Biochemist: Which surface of the target does this nanobody cover?

Structural biologist: A largely helical face of the flagellar protein FliT from Planctomycetota, where nonpolar and aromatic side chains lie among charged ones. The structures and binding outcomes are all computed rather than measured.

Biochemist: Here is the target: MQNNTTEVLTDEDARQMTAYLEDLMSRQIQKLQQYDLDAAMRIAEESQSLSEKITQASILSRPGFEEQRDRIQGLYKELCLTIASQRHEVSDKLGQIRTGLRTLGTYAGK

And the starting binder: EVQLVESGGGLVQAGGSLRLSCVASGITKKPKNPAWYRQPPGNERDWVATIFHTVIIVADSVKGRFTVSRDNAKNTLYLQMNSLEPEDTATYYCWDYKKEIWGQGTLVTVSS

The predicted pose of the binder on its target:
Amino acid sequence: MQNNTTEVLTDEDARQMTAYLEDLMSRQIQKLQQYDLDAAMRIAEESQSLSEKITQASILSRPGFEEQRDRIQGLYKELCLTIASQRHEVSDKLGQIRTGLRTLGTYAGK
Amino acid sequence: EVQLVESGGGLVQAGGSLRLSCVASGITKKPKNPAWYRQPPGNERDWVATIFHTVIIVADSVKGRFTVSRDNAKNTLYLQMNSLEPEDTATYYCWDYKKEIWGQGTLVTVSS
């Protein structure tokens, strides 16, 4: 009888893959906090590929992986908050630049 | 302290094959999870492949052409590159995520 719900990987693979994903996500957050978007994006292909593999194998729902799941979910929430904060800050700074230079456009129109 | 040394690079014709090696030395407290990265001339380093205990993940651009393997007794990571294209021209680096160290790199030049 075959269980066809998920690909089964060894527990050693699961431990190595989850630890590696935690490290990748931590580095992505660090790079975003430093405003190094290019570095964060270069990490994204590897972290996305790894995340897809972890999801396909249902690693984070395995017995004994509750702590890893909680940590990775926390990192994902932190990543999302960091991204939202950066977008807001960048948009705010762009608005400040435009406002500070608006008088130059007014002078030209006068 | 840990050192990573890449070797096996060289000039190869398009369609050819090369096998790169990365030898790790020094004291480590856990299995190495090295990855292969490459830096094309004038560009940043791009991820190529990572190996875990038995699982391998590879970048889309090299799927089906590149394979990674490991010899734990020798602390050596291998990258088998087949069906090489000129776009694979780059300096190839080994990376140890735990120590955040890079090797010196080995140059692969693929001529058309």

Numbering is sequential along each chain, not by an antibody scheme. Each design mutates the template, meaning the best binder so far. Is binding impaired by F52->V with I57->L?

Structural biologist: Not at all; it's predicted to be enhanced, and this design becomes the template. In the binder's CDR2, valine keeps phenylalanine's contacts with target Q16, M17 and Y20 but gives up L50. Leucine rests against target L50 and K53, as isoleucine does. Binder Y97 gains contacts with D23 and L24, while W47 loses its hydrogen bond to E46. A smaller residue at 52 may let the binder settle differently, but neither mutation is tested alone.

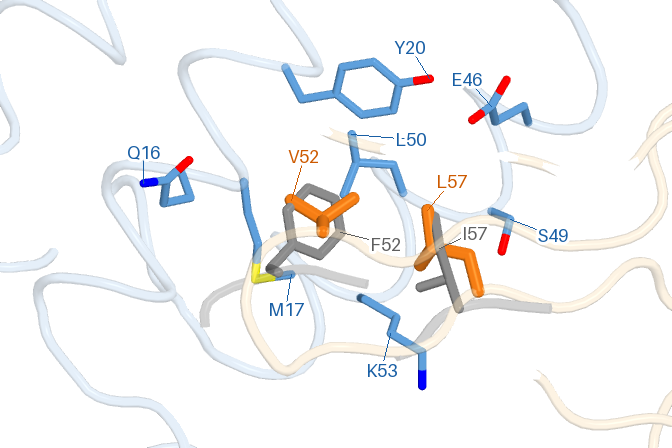
F52->V and I57->L near target M17, Y20, L50 and K53, with old side chains gray, new ones orange and target residues blue. Throughout, dashed lines are the polar contacts of just the one model drawn; the discussion ignores those that don't recur across predictions.

Biochemist: Is T54->K with Y97->W a gain-of-affinity combination?

Structural biologist: No, it reduces predicted affinity. Binder T54 hydrogen-bonds to target D13, which lysine only grazes despite its complementary charge. In CDR3, tryptophan reaches target I43 and hydrogen-bonds to Y20 and E46, but loses tyrosine's hold on D23. The new contacts apparently don't repay the losses.

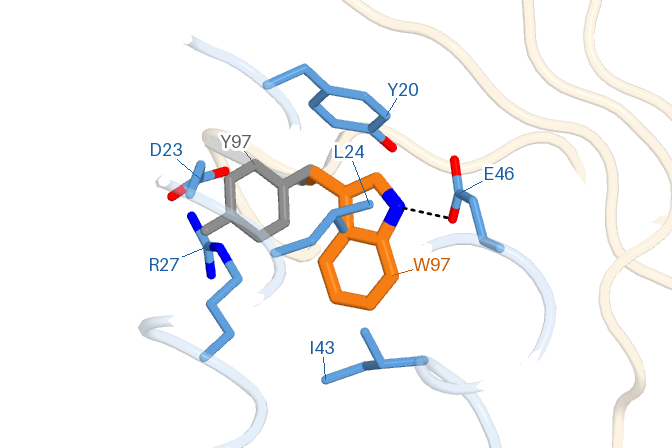
Y97->W with target Y20, D23, R27, I43 and E46.

Biochemist: Does H53->A with Y97->W reduce the binder's affinity?

Structural biologist: Yes, computed affinity decreases. Binder H53 lies against target E12 and Q16 and hydrogen-bonds to D13. Alanine merely touches D13, and neighboring T54 loses its bond there too. Tryptophan now contacts only Y20 and D23, leaving R27. Both loops give up polar contacts, so either mutation could be responsible.

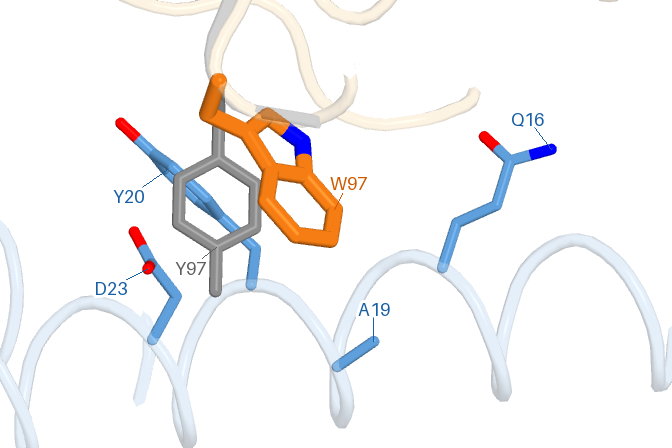
Y97->W near target Q16, Y20 and D23, with the old binder laid onto the new pose.

Biochemist: Is binding impaired by K32->N, T54->K and Y97->W together?

Structural biologist: Yes, it's impaired in the model. Binder K32, in CDR1, only brushes target Q16, and asparagine makes no lasting contact. Lysine again forfeits the bond to D13, and tryptophan trades D23 for I43. Those two mutations probably explain the decline, since they also fare worse without K32->N.

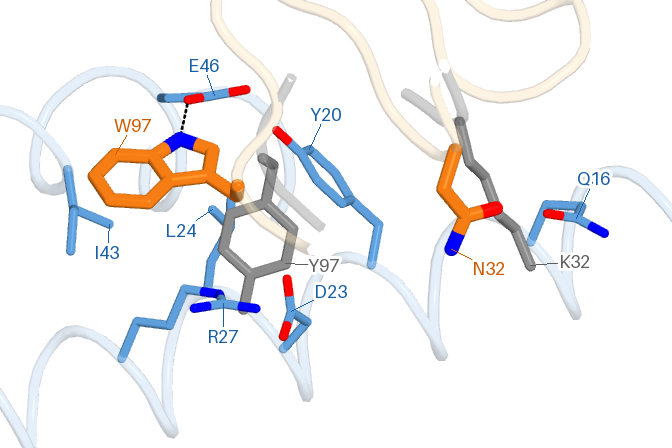
Y97->W and K32->N with target Q16, Y20, D23, R27 and I43.

Biochemist: Does T50->D with E100->D bring a gain in affinity?

Structural biologist: No, predicted affinity falls sharply, and no reliable complex emerges. In the template, binder T50 sits against target Y20 and hydrogen-bonds to E46, while E100 forms a salt bridge with R27. Aspartate at 50 would put a negative charge beside E46, a plausible cause, though I can't separate the mutations here.

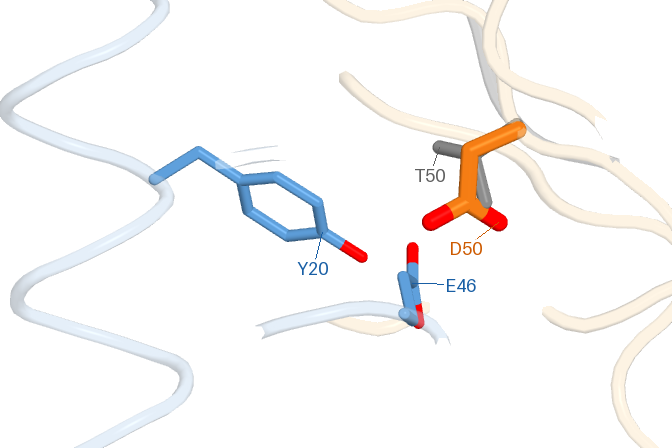
T50->D beside target Y20 and E46, with the variant laid onto the earlier design's pose.

Biochemist: Do T54->Y, V55->I and Y97->T reduce affinity?

Structural biologist: Yes, the modelled drop is large. Tyrosine at 54 loses the hydrogen bond to target D13. Isoleucine at 55 keeps M17 and K53 but exchanges D13 for L9. Threonine at 97 retains only Y20, probably being too short to stand in for a ring that also spans D23, L24 and R27.

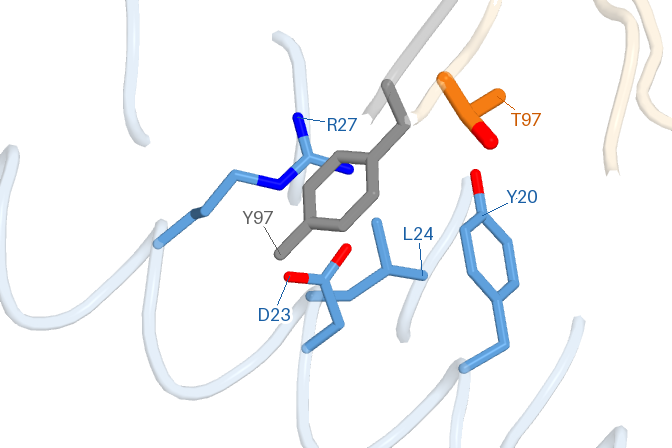
Y97->T with target Y20, D23, L24 and R27.

Biochemist: Is binding impaired by N33->R with E100->D?

Structural biologist: No, it's predicted to be preserved, and the template stays. Binder N33 touches target Y20, whereas arginine finds no stable partner. The shorter acid at 100 still lies against R27 but moves its salt bridge to K31. Binder W95 picks up L24 and I43 as Y97 loses L24, so gains and losses may cancel.

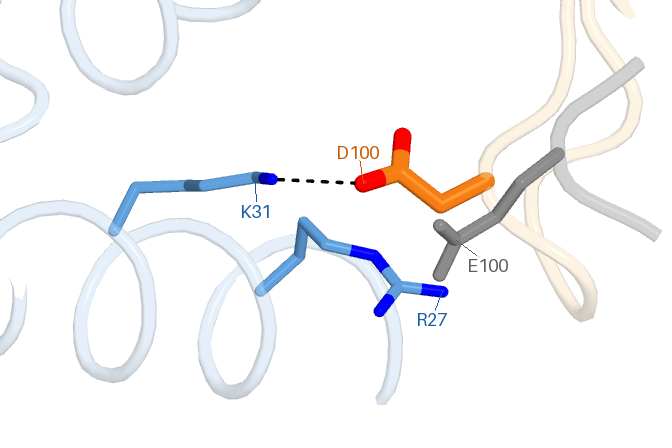
E100->D with target R27 and K31.

Biochemist: Is T50->I with I56->L a gain-of-affinity pair?

Structural biologist: No, it greatly reduces computed affinity. Isoleucine at 50 keeps the contact with target Y20 but has no hydroxyl to offer E46, and CDR3 loses contacts with D23, L24 and R27. Binder position 56 hardly reaches K53 with either side chain, so I suspect the missing hydroxyl.

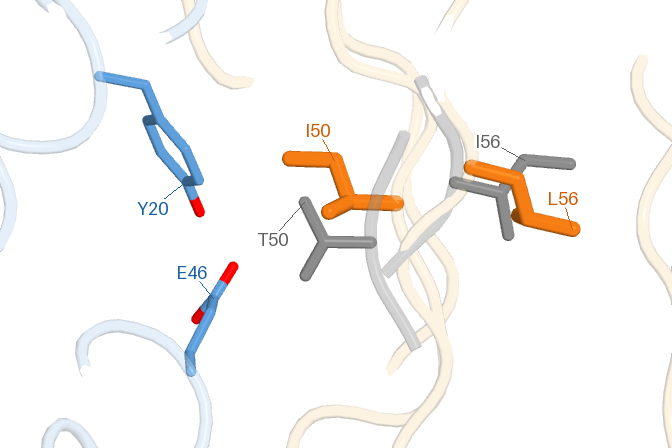
T50->I and I56->L, with target Y20 and E46.

Biochemist: Do K32->N, N33->V and E100->D reduce affinity?

Structural biologist: No, predicted affinity increases, and this design is the new template. Neither new CDR1 residue holds a steady contact, but adjacent P34 takes over from N33 against target Y20. D100 again bridges to K31, binder Y37 gains packing on E46, and T54 adds a backbone hydrogen bond to D13. E100->D brings no gain alongside N33->R, so the CDR1 mutations may help indirectly, though none is isolated.

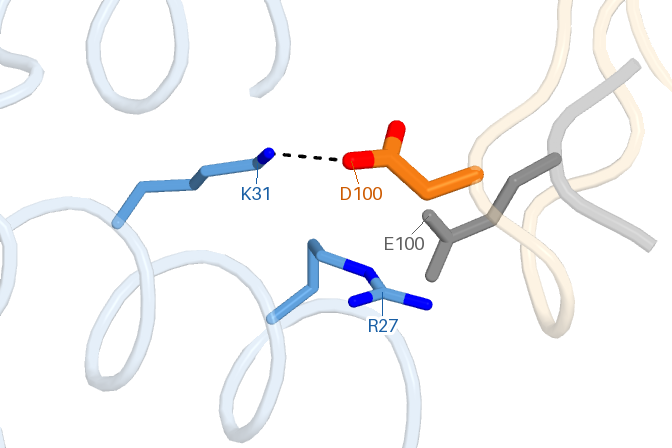
E100->D with target R27 and K31.

Biochemist: Is binding impaired by A59->V with Y97->D?

Structural biologist: Yes, severely, according to the prediction. Binder position 59 only skims target E45 either way. Y97 lies against Y20 and D23 and hydrogen-bonds to D23. Aspartate keeps Y20 and the backbone bond to R27 but brings its negative charge close to D23, so repulsion likely replaces a favorable contact.

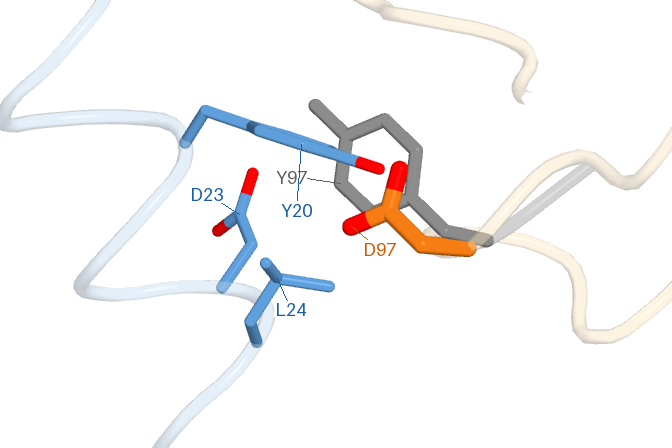
Y97->D with target Y20, D23 and L24.

Biochemist: Do V52->L, L57->K and Y97->R give a gain in affinity?

Structural biologist: No, expected affinity plunges, leaving no trustworthy pose to inspect. Lysine would put a charge where binder L57 meets target L50 and K53, and arginine would replace the ring against Y20 with a positive group near R27. Leucine also enlarges V52, which touches Q16, M17 and Y20. Any of them could contribute.

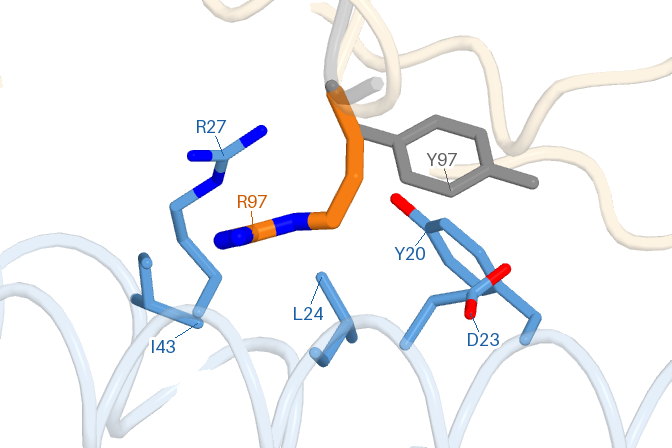
Y97->R near target Y20, D23 and R27, with the variant laid onto the earlier design's pose.

Biochemist: Do T50->D, K98->A and D100->S reduce affinity?

Structural biologist: Yes, computed affinity drops steeply, and the binder can't be placed with confidence. Aspartate would again face target E46, and serine can't form D100's salt bridge with K31. Binder K98 bonds to R27 through its backbone, which alanine could in principle still do.

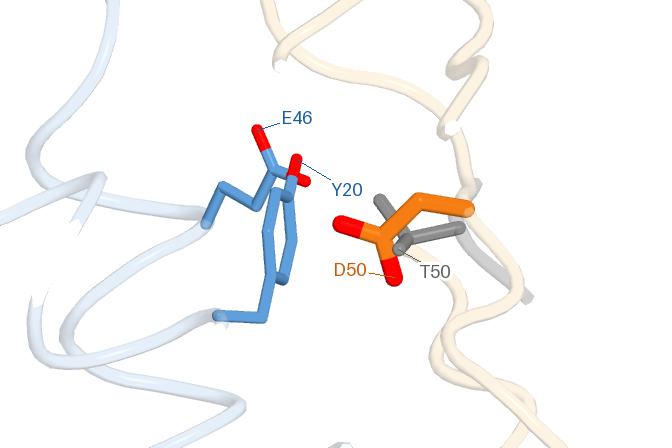
T50->D beside target Y20 and E46, with the variant laid onto the earlier design's pose.

Biochemist: Is binding impaired by T50->N, T54->K and D100->R?

Structural biologist: Yes, it's predicted to be badly impaired, with no dependable pose. Asparagine is polar but lacks threonine's shape for fitting against target Y20 and E46. The other mutations remove the hydroxyl near D13 and put a positive charge by R27 and K31. With all these sites disturbed, I can't apportion the loss.

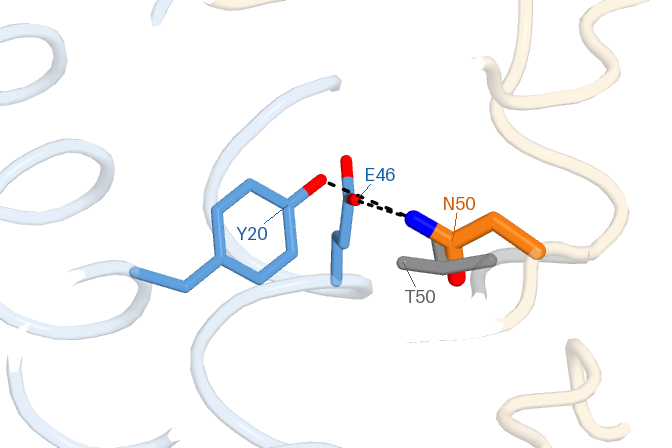
T50->N with target Y20 and E46.

Biochemist: Is L57->F with D100->E a gain-of-affinity combination?

Structural biologist: No, modelled affinity declines. Phenylalanine adds target M17 and S49 to leucine's L50 and K53, and glutamate bridges to R27 as well as K31. However, binder T54 loses its backbone bond to D13, V55 leaves L9, and Y37 shifts its packing from E46 to I43. Local gains may come at the expense of the fit elsewhere.

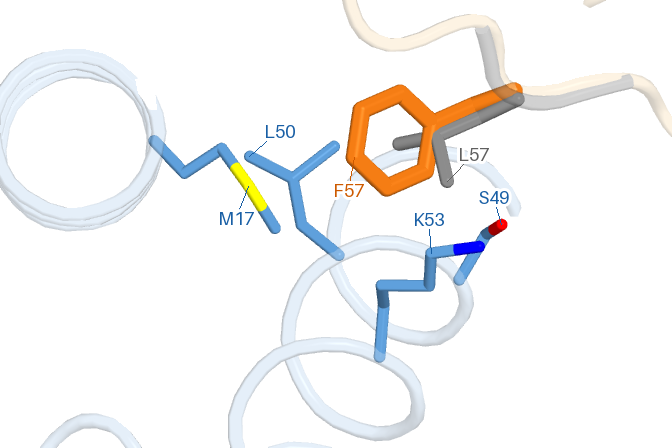
L57->F with target M17, S49, L50 and K53.

Biochemist: Does A59->P with D100->E reduce affinity?

Structural biologist: Yes, predicted affinity decreases. Proline, like alanine, scarcely meets target E45, and glutamate again adds a salt bridge to R27. The contacts don't explain the decline. Both designs that restore E100 fare worse, which hints that this template prefers aspartate.

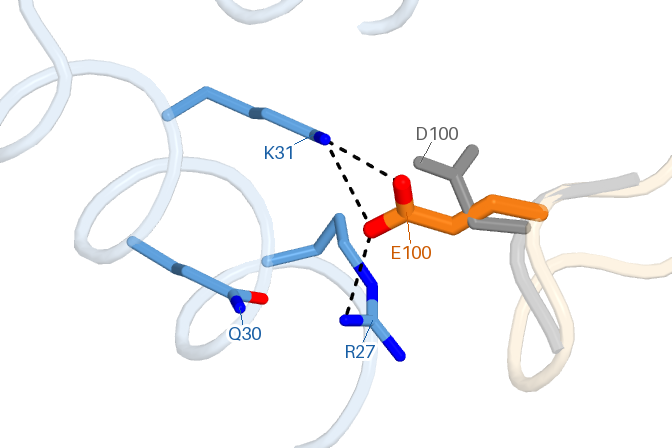
D100->E with target R27, Q30 and K31.

Biochemist: Is binding impaired by L57->F with A59->G?

Structural biologist: No, it's preserved in the model, and the template is unchanged. Phenylalanine again adds target M17 and S49 while binder T54 loses its backbone bond to D13, and glycine remains marginal to E45. The ring seems tolerated, which casts further suspicion on D100->E.

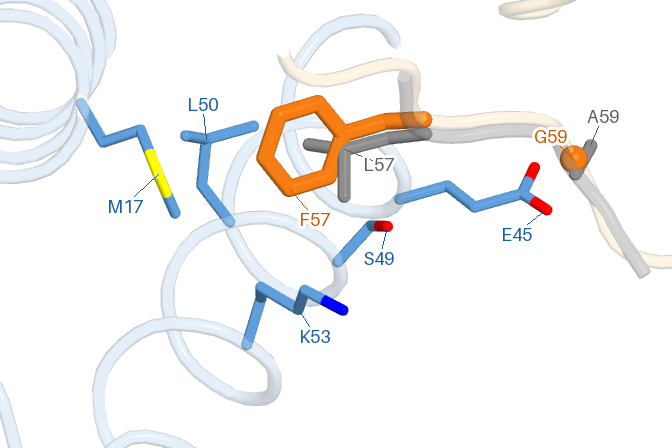
L57->F and A59->G with target M17, E45, S49, L50 and K53.

Biochemist: Does W95->P with K98->R bring a gain in affinity?

Structural biologist: No, it lowers predicted affinity. Binder W95 covers target L24 and I43, a nonpolar patch that proline leaves behind. Y97 also loses its Y20 packing and D23 hydrogen bond, and D100 its R27 packing. Arginine keeps the backbone bond to R27, so proline, which may also distort CDR3, is the likelier cause.

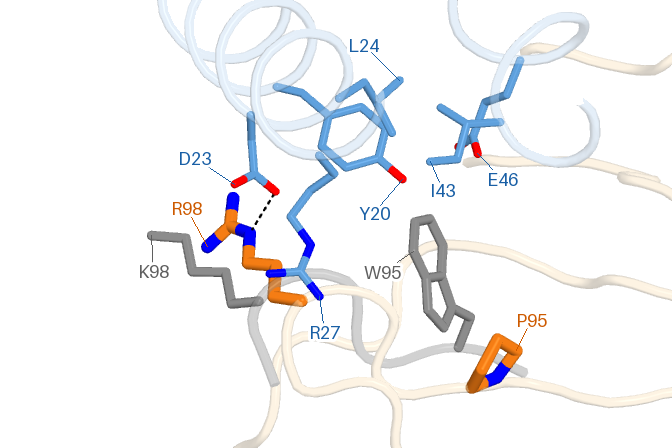
W95->P and K98->R with target Y20, D23, L24, R27 and I43.

Biochemist: Which design is best overall?

Structural biologist: The template carrying K32->N, N33->V, F52->V, I57->L and E100->D. It is predicted to bind far better than the starting nanobody, with a confidently modelled interface.

Its sequence is: EVQLVESGGGLVQAGGSLRLSCVASGITKKPNVPAWYRQPPGNERDWVATIVHTVILVADSVKGRFTVSRDNAKNTLYLQMNSLEPEDTATYYCWDYKKDIWGQGTLVTVSS

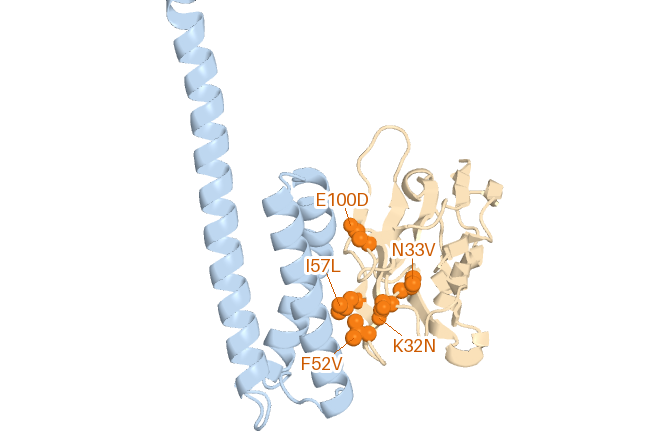
The final complex, with the target pale blue, the binder pale orange and side chains that differ from the start as orange spheres.

Biochemist: So what does this target want from a binder?

Structural biologist: The predictions favor nonpolar packing flanked by well-placed polar groups, although every mutation comes in combination, so individual preferences are inferences. In CDR2, they favor threonine at 50 for target Y20 and E46, and H53 and T54 for hydrogen bonds to D13. Nonpolar V52, V55 and L57 cover the patch around M17 and L50, with phenylalanine tolerated at 57.

In CDR3, they favor tryptophan at 95 over target L24 and I43, tyrosine at 97 against Y20 and D23, and aspartate at 100 for K31, with the backbone of 97 and 98 bonding to R27. Binder P34 adds packing on Y20, and framework Y37 and W47 cover the helix around E46.

The predictions argue against acids facing D23 or E46, long or bulky residues at 54, proline at 95, and every replacement tried for T50 or Y97. Extra contacts from a larger side chain don't by themselves improve predicted binding.